Scientist: The target is the DUF4178 domain-containing protein of Caenorhabditis tropicalis, possibly a single domain of it: MVMIIRRYDIPISYRWYEIVMEIDVQSHVRKIYLDSALVIEDNAYKLIDRRIDIEGKKVLIADCSEKLDYVVTVDDKPLAAHIEDHSKIYSTWEVTLPGGAKTKVVANRKSELETVYFRGKKLPGLTRTSILSGFWKLEWSYQEVEFKIEFRLEGTWSETLVMNKCIVPQFKPSTG

The starting nanobody, numbered sequentially, is: EVQLVESGGGLVQAGGSLRLSCVASGIDSIPKFPAWYRQPPGNERDWVATIYGRRPLYADSVKGRFTVSRDNAKNTLYLQMNSLEPEDTATYYCWDYSTDIWGQGTLVTVSS

Colleague: All structures and outcomes here are computed predictions, not measurements.

Scientist: What does P31L/Y52F, in the binder's CDR1 and CDR2, do? The starting pose is too uncertain to say what either residue touches.

Colleague: It is a predicted loss. The variant has no reliable pose either, so contacts cannot explain it.

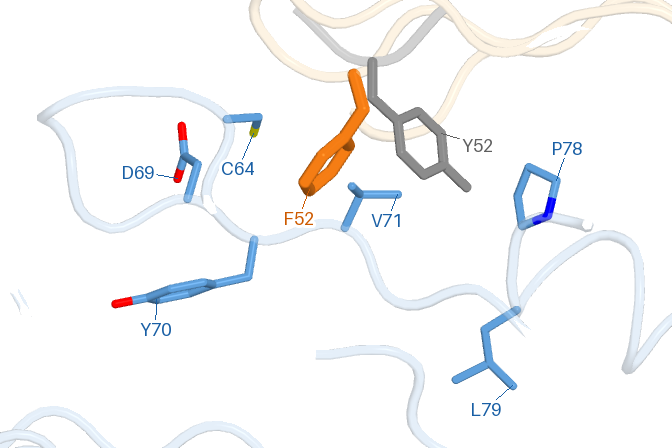
Y52F near target C64, D69, Y70 and V71, with the old side chain gray, the new one orange and the target blue. These views use one predicted model apiece and draw its polar contacts as dashes; the discussion ignores those that don't recur across predictions.

Scientist: And Y52F/Y97L, reaching into CDR3, from that same uncertain start?

Colleague: That is less likely to bind, by the model. The pose remains unresolved, and the parent sequence stays.

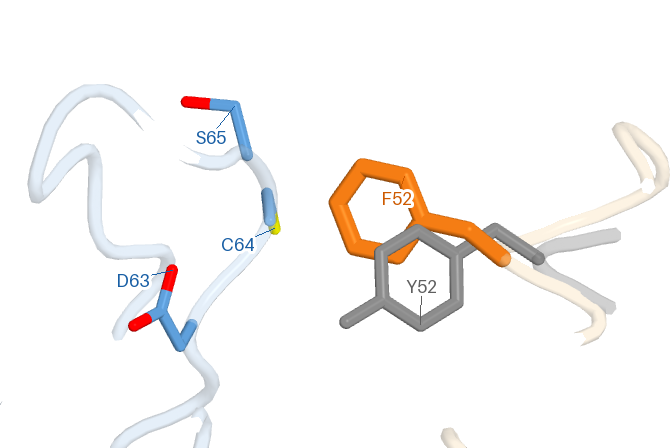
Y52F near target D63, C64 and S65, with the old binder laid onto the new pose.

Scientist: What about F33E/Y52F? CDR1's F33 has no assignable contacts either.

Colleague: A large predicted gain makes this the parent sequence. F52 now packs against target C64, D69, Y70 and V71, while E33 only grazes A80 and T175. Phenylalanine plausibly suits that largely nonpolar patch, but both earlier variants had it too, so its partner edit seems to matter.

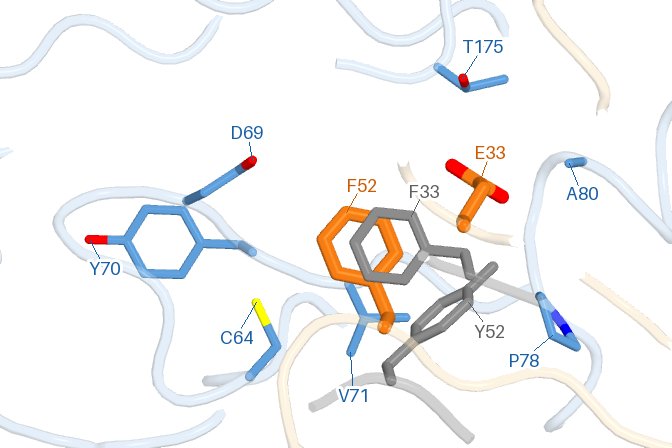
F33E/Y52F with target C64, D69, Y70, V71, P78, A80 and T175.

Scientist: How does R54G/Y97H fare? In CDR2, R54 touches target S65 and hydrogen-bonds to C64, backbone to backbone. Y97 packs on target A80, I83, K172, P173 and T175, hydrogen-bonding to K172 and P173.

Colleague: It is expected to hurt badly. G54 holds no steady contact, and H97 keeps only A80 and T175, with a hydrogen bond to the latter. Both smaller residues cover less surface, which may explain it.

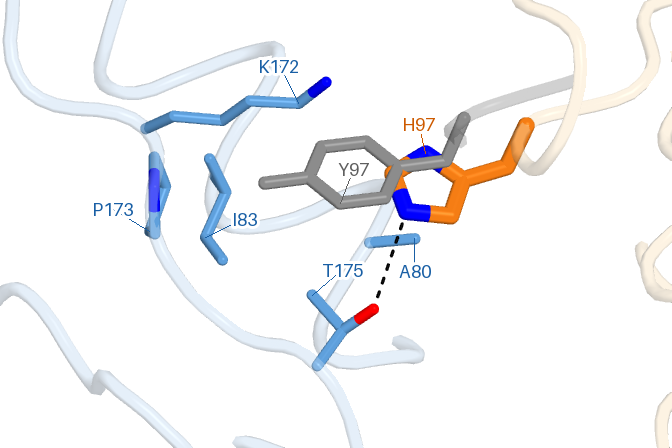
Y97H with target A80, I83, K172, P173 and T175.

Scientist: And L57M/Y97F? CDR2's L57 rests on target P78, and Y97 is as before.

Colleague: The pair is predicted to destabilize the complex greatly. M57 adds target V71, but F97 loses K172 and P173, and binder R55 loses its salt bridge to target D49. The lost polar contacts probably outweigh the new packing.

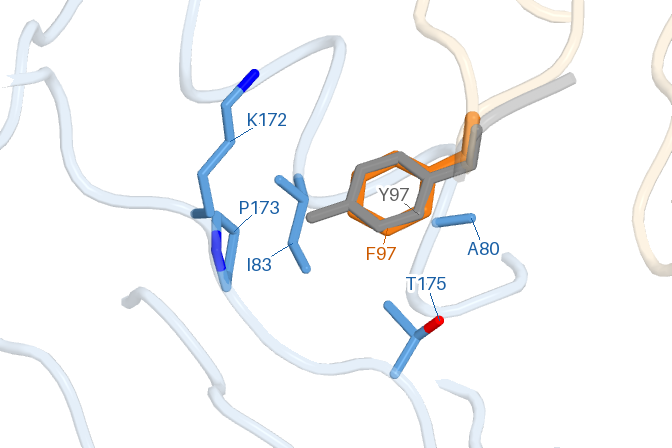
Y97F with target A80, I83, K172, P173 and T175.

Scientist: What of I30S/P56T, in CDR1 and CDR2? Neither residue steadily touches the target.

Colleague: It is expected to help, and both edits carry forward. The new residues make no steady contact either, but binder R54 gains a salt bridge to target D63 and packing on C64, and framework Y37 reaches target A81. The effect looks indirect, perhaps through loop shape.

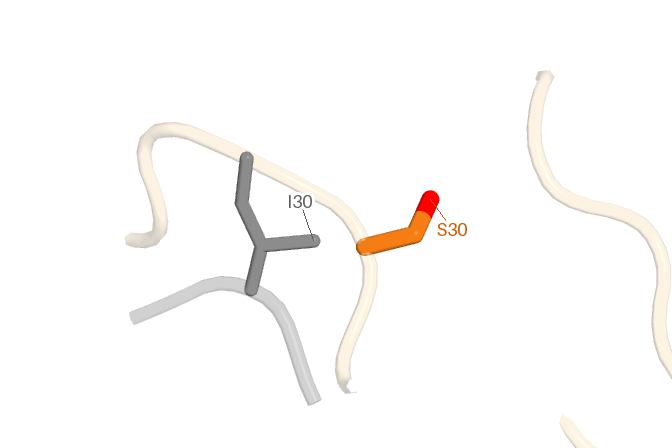
I30S, with no target residue close enough to draw.

Scientist: Then S29L/R54G? CDR1's S29 has no steady contact, while R54 holds target D63 and C64.

Colleague: The model makes that less likely to bind. L29 finds no partner, and G54 keeps just the backbone bond to C64. Binder K32 also loses its salt bridge to target D69. Weaker charge pairing is a likely cause.

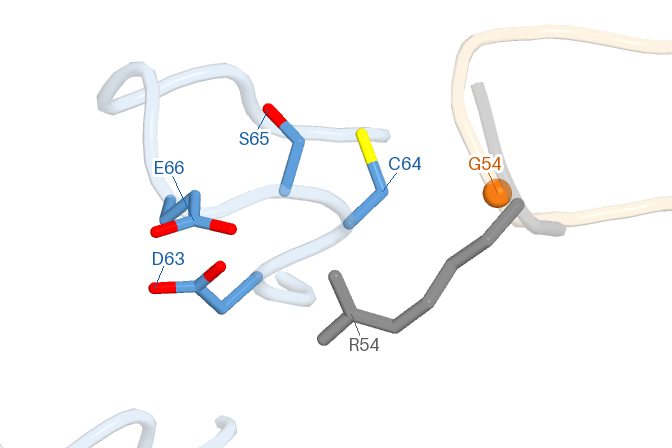
R54G with target D63, C64, S65 and E66.

Scientist: How about P34M/L57F? P34, by CDR1, makes no steady contact, and L57 sits on target P78.

Colleague: This is predicted to stabilize the complex and becomes the parent sequence. F57 spans target V71, T73 and P78, while M34 stays out of contact. Binder R45 gains a salt bridge to target E84 and Y97 a hydrogen bond to T175, though Y37 and Y97 shed some packing. The broad ring may cover this patch better, but neither edit is isolated.

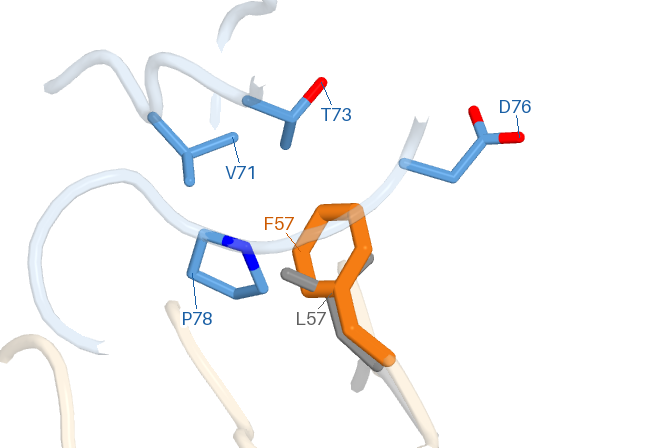
L57F with target V71, T73, D76 and P78.

Scientist: What happens with K32N/R54G? CDR1's K32 forms a salt bridge with target D69 but lies near the like-charged R6. R54 still holds target D63 and C64.

Colleague: The predicted loss is large. N32 hydrogen-bonds to D69, G54 loses steady contact, and binder R55 lets go of its D63 salt bridge. Removing positive charge beside these aspartates probably costs more than escaping R6 returns.

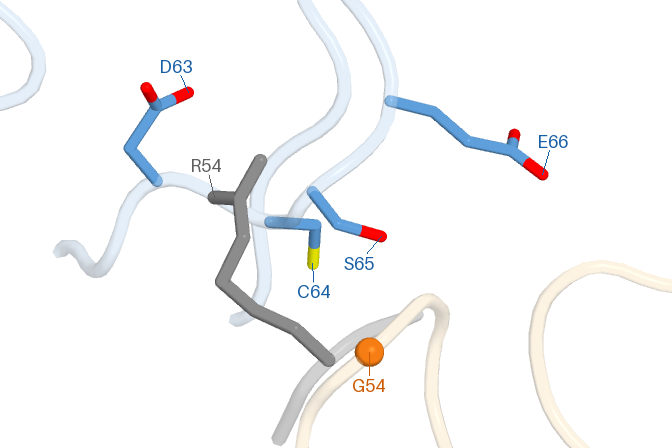
R54G with target D63, C64, S65 and E66.

Scientist: And E33M/R55Y? E33 only brushes target P78 and A80. CDR2's R55 forms salt bridges with target D49 and D63, hydrogen-bonds to D63's backbone and packs on A62 and C64.

Colleague: It is far less likely to bind, by the model, and no dependable pose remains. Neutral tyrosine cannot replace those salt bridges, though E33M may contribute too.

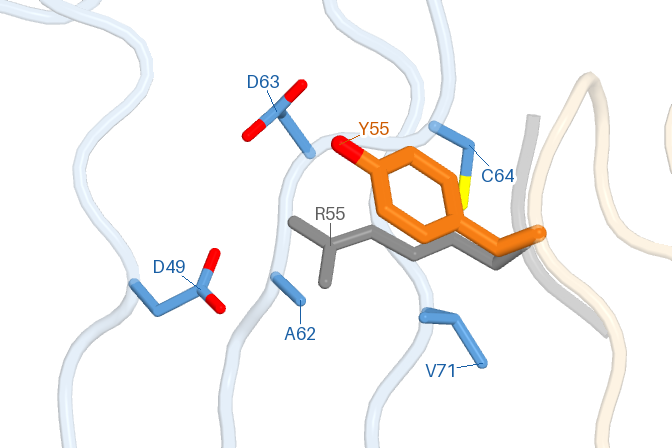
R55Y near target D49, A62, D63, C64 and V71, with the variant laid onto the earlier design's pose.

Scientist: What about R54H/R55Y, changing both arginines that pair with target D63?

Colleague: Expect it to hurt greatly. H54 hardly reaches target C64. Y55 keeps the bond to D63's backbone and packs on C64 and V71, but neither residue forms a salt bridge, which this acidic patch seems to need.

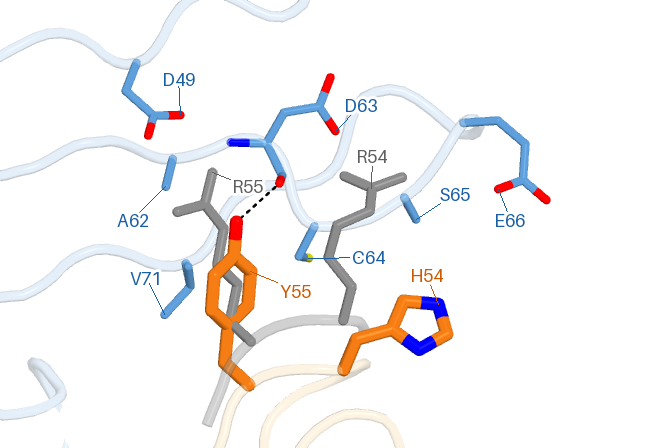
R54H/R55Y with target D49, A62, D63, C64, S65, E66 and V71.

Scientist: And R55W/W95A? R55 bridges target D49 and D63, and CDR3's W95 lies against target A80.

Colleague: That is predicted to destabilize the complex severely. W55 packs on target A62, C64 and V71 and keeps the bond to D63's backbone, but has no charge. A95 loses contact, and binder Y97 loses a hydrogen bond to target T175. Packing apparently cannot replace the salt bridges, although the smaller residue at 95 may share the blame.

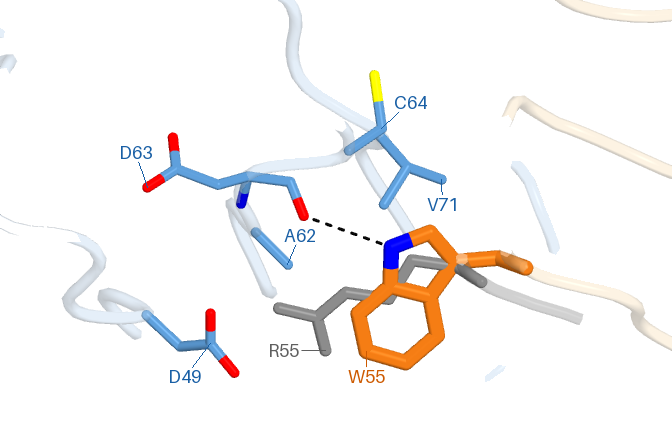
R55W with target D49, A62, D63, C64 and V71.

Scientist: How does T50G/R55K do? CDR2's T50 touches target P78, and R55 has the same acidic partners.

Colleague: It is a large predicted loss, and the pose shifts. G50 loses contact, K55 merely packs on target C64, and salt bridges from binder K32 and R45 disappear. Lysine keeps the charge but may lack the reach and forked tip that let arginine hold both aspartates. Glycine could also loosen the loop.

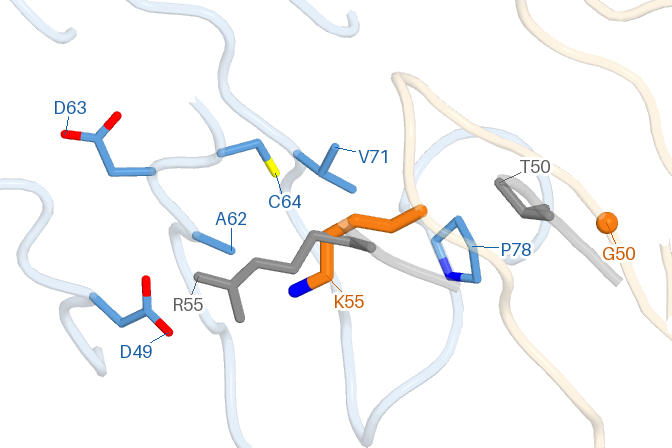
T50G/R55K with target D49, A62, D63, C64, V71 and P78.

Scientist: What about S30T/Y97F? S30 has no steady partner, while Y97 packs on target T175 and hydrogen-bonds to its side chain and backbone.

Colleague: By the model, it is less likely to bind. T30 makes no steady contact, and F97 keeps the packing without the hydrogen bonds. The missing hydroxyl is a plausible cause, though S30T is not ruled out.

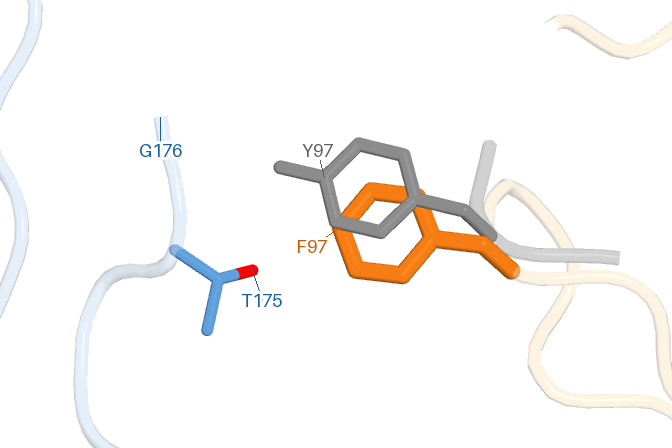
Y97F with target T175 and G176.

Scientist: And F52W/Y97Q? F52 packs on target C64, Y70 and V71, and Y97 holds T175.

Colleague: The prediction is essentially unchanged, so the parent sequence stays. W52 keeps that packing and adds a hydrogen bond to target D69, while binder K32 loses its salt bridge there and Q97 loses steady contact. Either tryptophan compensates, or Y97's contacts matter less than they appear to.

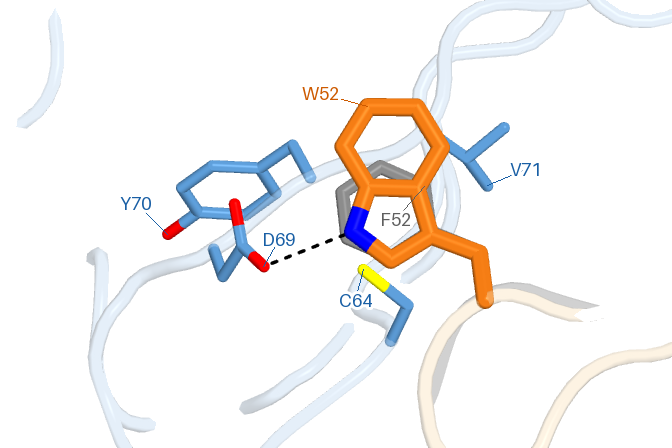
F52W with target C64, D69, Y70 and V71.

Scientist: Which design is best overall?

Colleague: The one carrying I30S/F33E/P34M/Y52F/P56T/L57F, which the model finds far more likely to bind than the start, with a confident interface: EVQLVESGGGLVQAGGSLRLSCVASGIDSSPKEMAWYRQPPGNERDWVATIFGRRTFYADSVKGRFTVSRDNAKNTLYLQMNSLEPEDTATYYCWDYSTDIWGQGTLVTVSS

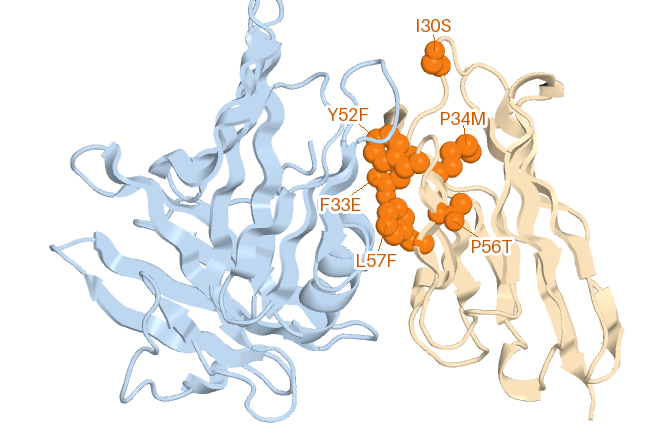
The final complex, target pale blue and binder pale orange, with side chains that differ from the start as orange spheres.

Scientist: So what does this target want from a binder?

Colleague: The predictions favor positive charge facing its aspartates: binder R55 at D49 and D63, R54 at D63, and K32 at D69. They favor aromatic rings at binder 52, against target C64, Y70 and V71, and at 57, across V71, T73 and P78. Binder T50 and W95 add packing on P78 and A80, and Y97 hydrogen-bonds to T175, though it may be replaceable.

The unedited framework also contributes in the model. Binder Y37 and R45 meet target E84, E44 and D46 pair with K110 and K88 respectively, and W47 packs on K77, P78 and A81.

Avoid glycine or histidine at binder 54, aromatics or lysine at 55, and phenylalanine at 97. Every variant carrying one is a predicted loss, although each also carries a second edit.